# A nanobody against the ribonuclease P protein, side chain by side chain

The starting design is a nanobody that lies across a helix, neighboring strands and a loop of its target, the protein component of ribonuclease P from Gammaproteobacteria.

Target sequence: MTASNPSQALLRRTAGFPRLKRLTKAKDFGRVFANPTRSSDRYFTALSHPNTGNTARLGLTVSRRIARNAVDRNRLKRLVREVFRCQQDLPLLDFVVLANKAAPAAENRVLRDSLQRHFDILVARMD

Starting nanobody: EVQLVESGGGVVQPGGSLRLSCVASRIFSGIGVMAWYRQTPGNQRDWLATIISDDLTFYADSVKGRFTVSRDNAKNTVYLQMNSLRPEDTALYYCRDYRGNYWGQGTLVTVSS

Folding the sequences together gives this model.
């Protein structure tokens, strides 16, 4: 009798960007804002701070000042979540990603490259 | 190149109010994501509030409900409205721009009888 079937383990996984990997509490955002490790370019500002949980988490927001219509804000949010979700073996960090002025007009490929570089830098600077 | 100048500090009685200003000089863009901190002698700077937009603000528990951060993008200015001030709010208050780790020189707030 098999207790841990790989197919059954996959069925227990949460889909997409689960709530446990989302940074939602104001206190947790505050810890990142208070003393962040930072990486920034013209597309994004990415901040990080160690957490005491069991997984990396992402807090993300795109203000109306950066992208006035909801379609553009949702596009940027989706790209950030996609790149975060694809990271392998992230350390126990809380990340906050903020869009900058140049992001809405940029191609998706450019934005993904920028985000990948920011995650790489923040992980490297954790030491 | 960014320069940040805080102002509006002064002496106020407990229970009083004060509004701080932080003016940013930026050659090519408006203010970014801005924060307020304060510092007492011999201690690290304490984070108080961060403003991303008028609709998106974050506060430390110690000041939630008493302090309000706001911005005027046309003037490149961030404000900290401080109400119900207490003696423990006495500190040097700084603003910060997260895009380049820029800090201002600070403005002193003294709350005493």
């Amino acid at each position: 009798m098999t207790a841990s079937n790989p197919s059954q383990a996959l069925l227990r996984r949460t889909a997409g960007f689960p709530r446990l990997k989302r940074l939602t509490k104001a206190k947790d955002f505050g810890r990142v804002f208070a003393n962040p490790t930072r990486s920034s370019d013209r597309y994004f500002t990415a901040l990080s701070h160690p957490n005491t949980g069991n997984t990396a988490r992402l807090g993300l927001t795109v203000s109306r000042r950066i992208a006035r219509n909801a379609v553009d804000r949702n596009r940027l949010k989706r790209l950030v979540r996609e790149v975060f979700r694809c990271q392998q073996d992230l350390p126990l960090l809380d990340f906050v990603v903020l869009a900058n002025k140049a992001a809405p007009a940029a191609e998706n490929r450019v934005l993904r490259d920028s985000l990948q570089r920011h995650f790489d830098i923040l992980v490297a600077r954790m030491d | 190149e960014v320069q940040l100048v805080e102002s509006g500090g002064g002496v106020v009685q407990p229970g009083g109010s004060l509004r701080l200003s932080c003016v940013a000089s930026r050659i090519f863009s408006g203010i970014g994501v801005m924060a307020w901190y304060r510092q007492t002698p011999g201690n690290q700077r304490d984070w108080l509030a961060t403003i991303i937009s008028d609709d998106l603000t974050f506060y430390a528990d110690s000041v939630k409900g008493r302090f309000t951060v706001s911005r005027d993008n046309a003037k490149n200015t961030v404000y900290l409205q401080m109400n119900s001030l207490r003696p423990e709010d006495t500190a040097l208050y700084y603003c910060r721009d997260y895009r380049g780790n820029y800090w201002g020189q600070g403005t002193l707030v003294t709350v005493s009888s």

Numbering runs sequentially along each chain and follows no antibody scheme. None of these binders has been made or assayed, so all structures and binding effects are computational predictions.

The binder's W47, T50, F58 and Y98 gather around the target's helical F33, while binder Y37 hydrogen-bonds to the backbone of target F33 and A34. Binder V33 and I52 rest against target L98, and the backbone of binder R99 bonds to target R38. Each trial makes one or more changes to the incumbent, the leading design at that point, and is judged against it.

## The target's F33 and its surroundings

What does T50->K do in CDR2? It is expected to reduce affinity. Threonine sits against target F33, whereas the lysine variant cannot be placed on the target with confidence. A long, charged side chain is probably hard to accommodate beside that ring.

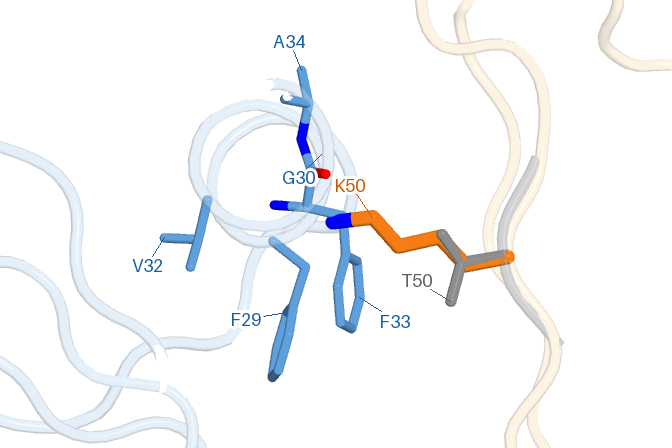
T50->K near target F29, F33 and A34, with the variant laid onto the earlier pose, the old side chain gray, the new one orange and the target blue. These views use one predicted model apiece and draw its polar contacts as dashes; the text counts only contacts that most of the models share.

How does Y98->K fare in CDR3? Predicted affinity is about the same, and the incumbent stays. The pose, however, is different. Tyrosine touches target F33 and P36 and hydrogen-bonds to the F33 backbone, while lysine bonds to the backbone of target A124 and M126, near the C-terminus. The tie therefore does not show that lysine can do tyrosine's job.

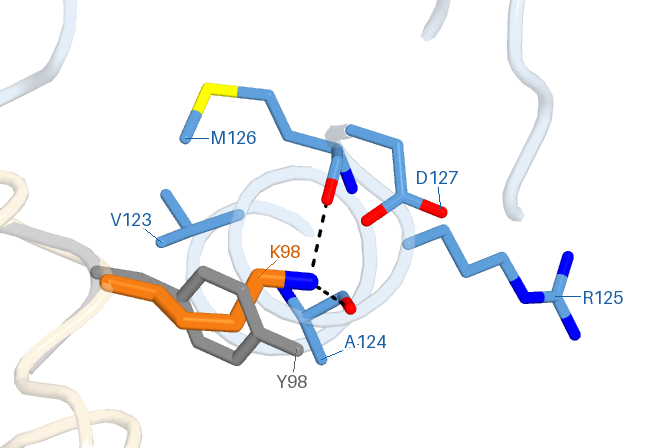
Y98->K near target A124 and M126, with the old binder laid onto the new pose.

What about I31->Q in CDR1? This is expected to leave affinity essentially unchanged, and it is not kept. Isoleucine only grazes target R65. The longer glutamine reaches target I66, and binder I52 picks up target F33, but these contacts bring no evident advantage.

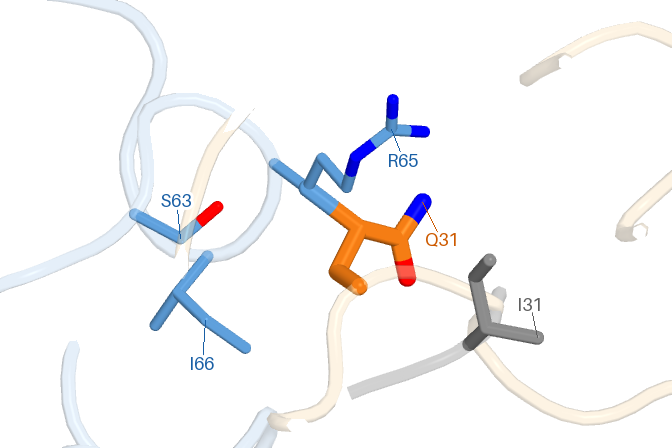
I31->Q near target S63, R65 and I66, with the old binder laid onto the new pose.

What happens with L56->T in CDR2? Affinity is expected to fall. Leucine leans on target T61, and with threonine no reliable pose emerges. The shorter, more polar side chain may give up useful nonpolar cover over the target's strand.

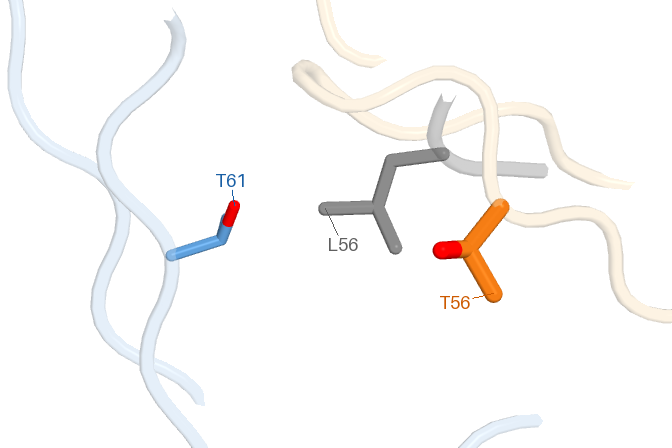
L56->T beside target T61.

And T50->Y + I52->F + R99->Y? The combination is expected to reduce affinity. The original residues meet target F33, L98 and R38, respectively, but the variant's position is too uncertain to assign new contacts. Adding three aromatic rings may crowd the interface, though no single change can be blamed.

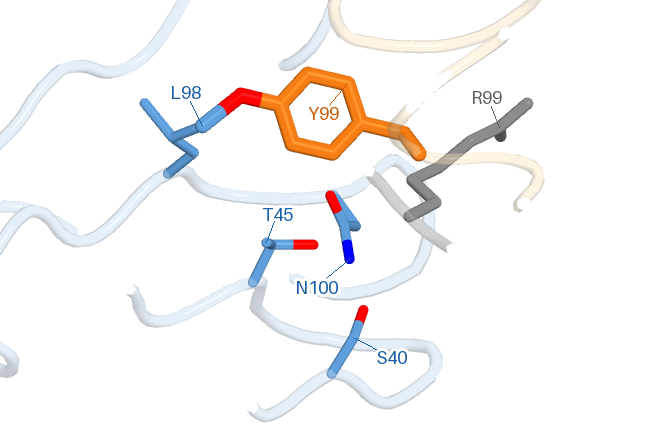
R99->Y near target S40, T45, L98 and N100.

## CDR3 and the strand carrying target R38

What does R99->V do on its own? It is expected to enhance affinity greatly, and the variant becomes the incumbent. The backbone hydrogen bond to target R38 survives, as it needs no particular side chain, and binder N101 now settles against R38 too. Removing a positive charge near this arginine plausibly eases repulsion. Valine also favors an extended backbone, which may suit bonding along a strand.

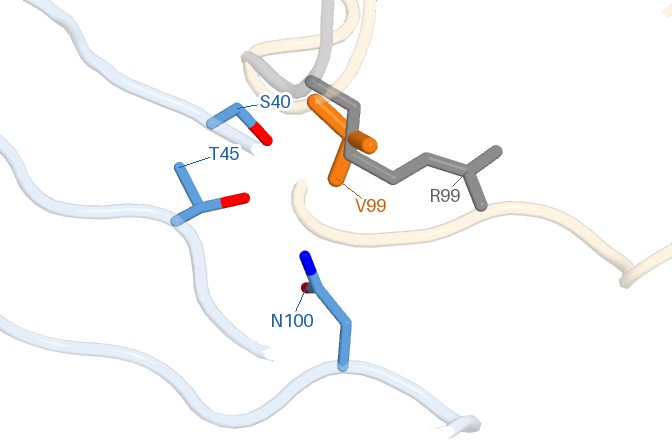
R99->V near target S40, T45 and N100.

With V99 in place, how does N101->Q compare? A sharp drop in affinity is expected. Both asparagine and glutamine lie against target R38, and they carry the same amide group, differing only by a methylene. The contacts do not explain so large an effect.

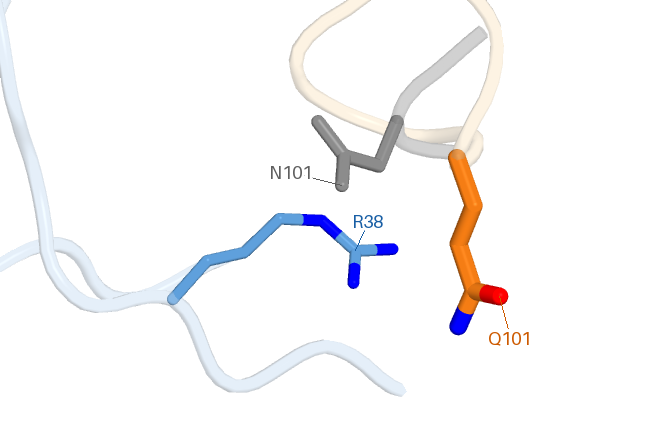
N101->Q beside target R38.

## CDR1 and CDR2, from the helix to the loop

What comes of F58->W? Little difference in affinity is expected, so phenylalanine stays. Its ring meets target F29 and F33, and tryptophan keeps both while extending to target A26. This stretch of helix seems to have room for a larger ring without rewarding it.

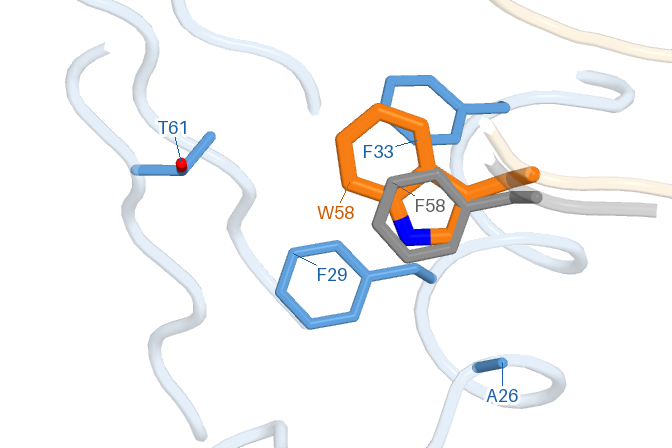
F58->W among target A26, F29, F33 and T61.

How do G32->A + S53->T + Y98->F work together? They are expected to reduce affinity. Binder A32 skims target R65 as glycine did, T53 makes fuller contact with target S63, and N73 gains a hydrogen bond to target R65. Binder F98 touches target F33 and L47 and bonds through its backbone to R38, but it leaves P36 and, lacking a hydroxyl, loses the bond to the F33 backbone.

The bonds from binder Y37 to target A34 and from binder S29 to target K101 also go, as does binder I52's contact with target L98. The missing hydroxyl is a reasonable suspect, but this trial does not isolate it.

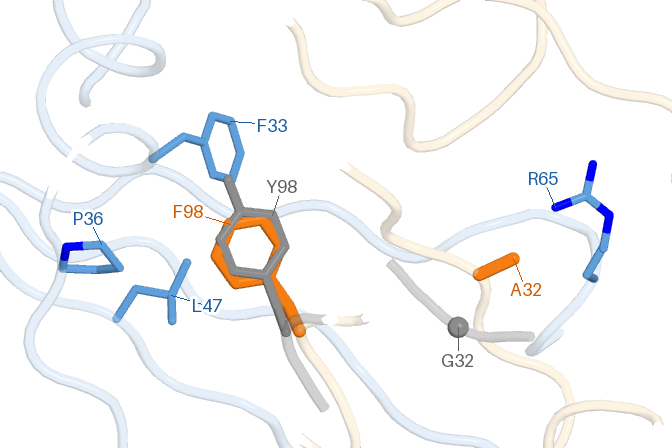
Y98->F + G32->A with target F33, P36, L47 and R65.

What is the effect of G32->Y + S53->I + N101->D? Expected affinity hardly moves, and the set is not adopted. Binder Y32 reaches target I66 and K101, I53 lies against target S63 and R65, and D101 forms a salt bridge with target R38. Meanwhile binder S29, I52 and L56 lose hold of target K101, L98 and T61, respectively. The gains and losses may simply cancel.

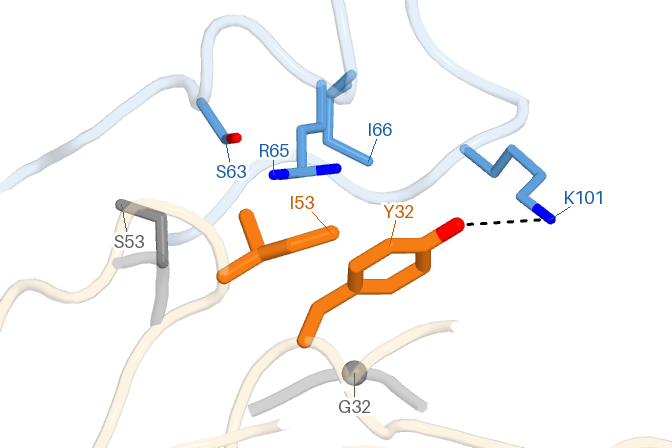
S53->I + G32->Y with target S63, R65, I66 and K101.

What about I52->V + F58->S + N101->F? This set is expected to reduce affinity severely, and it yields no trustworthy pose. In the incumbent, binder I52 covers target T61 and L98, F58 meets target F29 and F33, and N101 meets target R38. Shrinking the first two removes nonpolar surface, which probably hurts, although the new ring at 101 could also contribute.

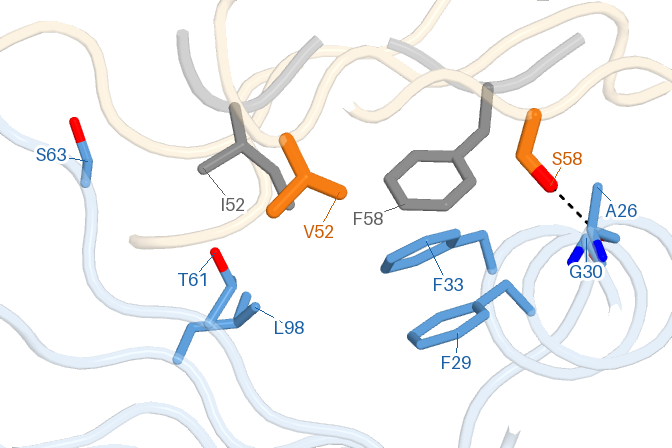
I52->V + F58->S with target A26, F29, F33, T61 and L98.

Where does G32->I lead? It is expected to enhance affinity and gives the new incumbent. Glycine scarcely reaches target R65, whereas isoleucine nestles against target I66, L98 and N100. Binder V33 also gains target F33 and binder N73 gains target R65, while the S29 bond to target K101 and the L56 contact with target T61 disappear. A branched hydrophobic side chain seems to fill the space between the target's loop and strand well enough to outweigh those losses.

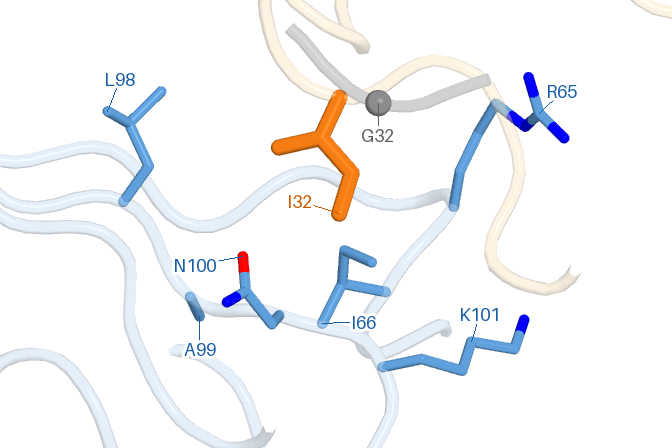
G32->I among target R65, I66, L98 and N100.

Now that binder 32 is isoleucine, what does I52->F do alone? A large reduction in affinity is expected. Both side chains touch target F33, T61 and L98, but binder V33 loses its contact with F33. The rigid ring may fit this space poorly and disturb its neighbors, though the contacts alone say little about the size of the drop.

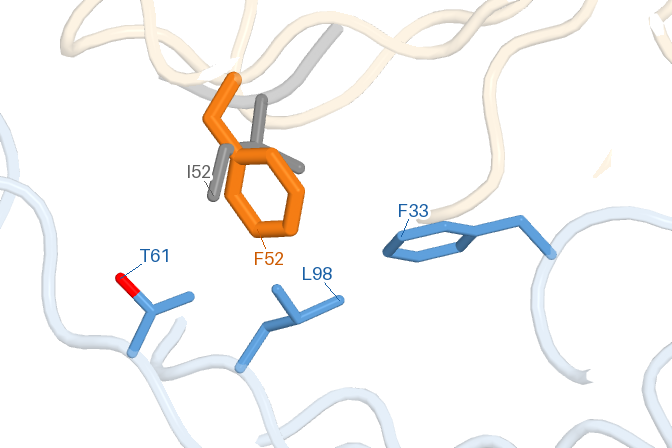
I52->F among target F33, T61 and L98.

How does F58->Y compare? Affinity is expected to hold roughly steady, and the incumbent remains. Either ring meets target A26, F29 and F33, and the added hydroxyl finds no hydrogen-bond partner on the target. Binder V33 loses target F33 here too, which suggests that this loss alone does not account for the previous trial's result.

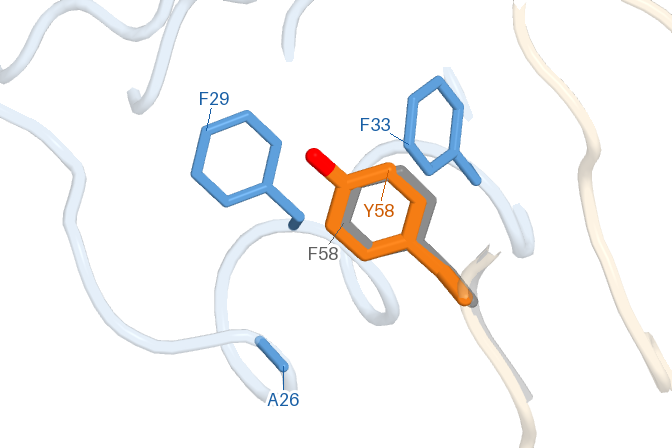
F58->Y against target A26, F29 and F33.

## The target's S63 loop and the CDR3 side

What follows from I31->L + V33->A + N101->D? Together they are expected to enhance affinity, and all three enter the incumbent. The direct contacts are modest. Binder L31 brushes target R65, where isoleucine had no lasting contact. Binder A33 gives up target F33 and only just reaches L98. Binder D101 stays against target R38, an electrostatically suitable neighbor, although no salt bridge appears this time.

Elsewhere, the backbone of binder G30 bonds to target R65 and binder S53 bonds to target T61, while binder I32 leaves target N100. The smaller alanine might let the loops settle differently, but the credit belongs to the whole set.

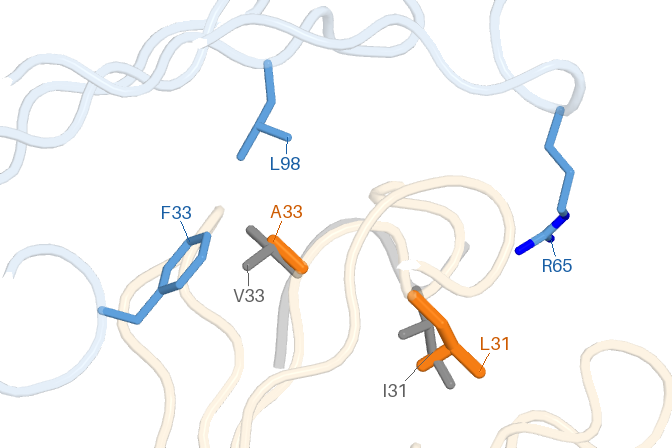
V33->A + I31->L with target F33, R65 and L98.

What do G30->D + S53->D + Y98->L bring? Lower affinity is expected. Binder D30 touches target K101 but loses glycine's backbone bond to R65. Binder D53 trades target T61 for hydrogen bonds to S63 and the R64 backbone, while its neighbor D54 loses S63 and I52 gains target T61.

Binder L98 retains only target F33, dropping tyrosine's hydrogen bonds and its contacts with P36 and L47. The bond from binder Y37 to target A34 goes as well. Any of the three changes could be responsible, but added negative charge is evidently no guarantee of a predicted gain, even beside a basic loop.

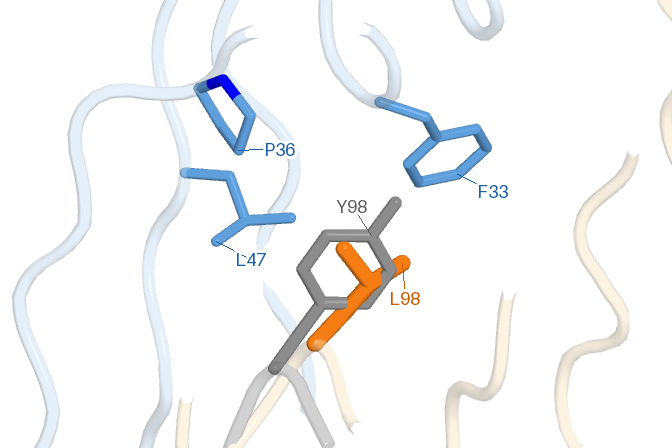
Y98->L near target F33, P36 and L47.

How about F28->W + L31->F + S53->R? These are expected to reduce affinity. Binder F28 and L31 lightly touch target K101 and R65, and their bulkier replacements make no persistent contact. Binder R53 keeps target S63 but loses serine's bond to T61, and binder D54 no longer rests on target R64. Arginine may be unwelcome near the target's R64 and R65, though it is not tested alone.

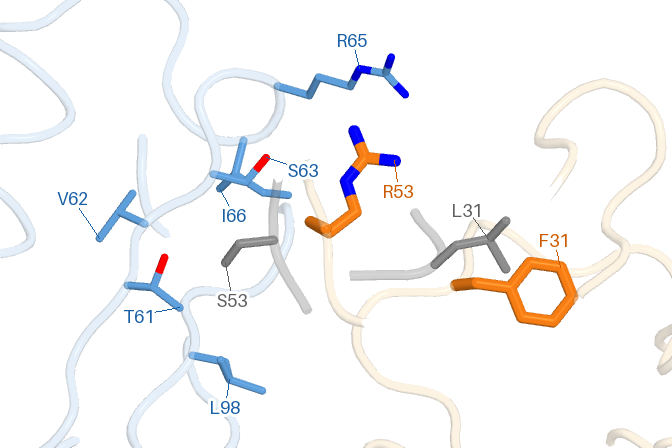
S53->R + L31->F with target T61, S63, R65 and I66.

What does Y98->W do? It is expected to reduce affinity substantially. Tryptophan preserves the contacts with target F33, P36 and L47 and the backbone bond to R38. However, tyrosine's hydrogen bond to the F33 backbone disappears, along with binder Y37's bond to target A34. Since this is a lone change, it suggests that tyrosine's shape and hydroxyl matter beyond simply supplying an aromatic surface.

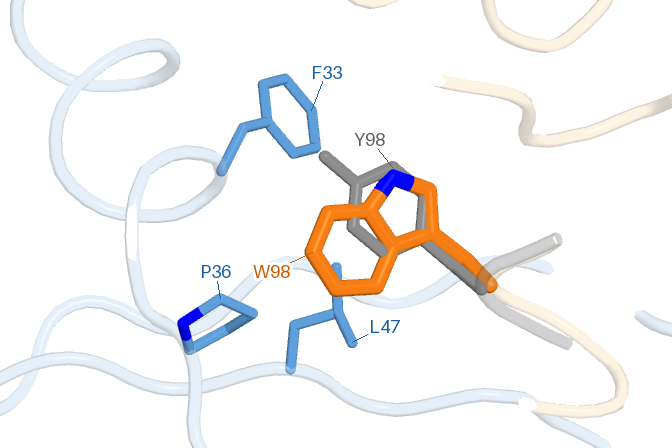
Y98->W with target F33, P36 and L47.

## The interface as a whole

The best design carries I31->L + G32->I + V33->A + R99->V + N101->D. Its interface is modelled with confidence, and its predicted affinity is far higher than the starting design's.

Final nanobody: EVQLVESGGGVVQPGGSLRLSCVASRIFSGLIAMAWYRQTPGNQRDWLATIISDDLTFYADSVKGRFTVSRDNAKNTVYLQMNSLRPEDTALYYCRDYVGDYWGQGTLVTVSS

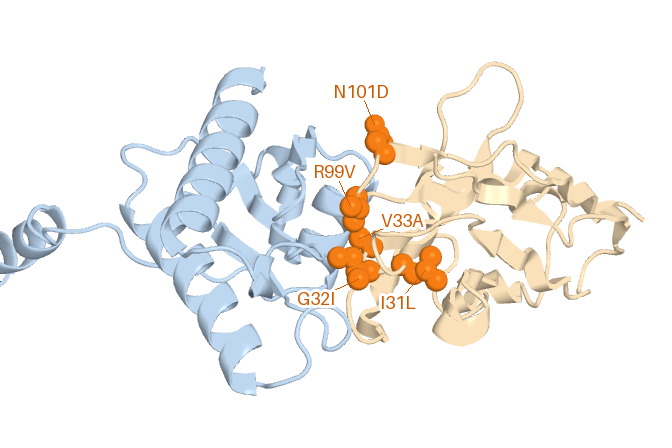
The final complex, with the target pale blue, the binder pale orange and the side chains that differ from the start as orange spheres.

The predictions favor a close fit around target F33, built from binder W47, a small T50, an aliphatic I52 and an aromatic at 58, where phenylalanine, tyrosine and tryptophan perform alike. Binder Y37 and Y98 add hydrogen bonds to the target backbone there. At this site, tyrosine is the best-supported choice for position 98.

Along target R38 and S40, the predictions favor backbone bonding from a compact, uncharged valine at binder 99, with asparagine or aspartate at 101. Toward the target's loop, they favor hydrophobic isoleucine at binder 32 against target I66. Binder G30, S53, D54 and N73 supply hydrogen bonds to target T61, S63, R64 and R65. L31 and A33 are supported only in combination with D101.

The changes to avoid, on these predictions, are lysine at binder 50, phenylalanine at 52, threonine at 56, tryptophan at 98, glutamine at 101 and a return to arginine at 99. Extra bulk is favored where it seems to fill open space, as at 32, and is often costly where the fit is already close.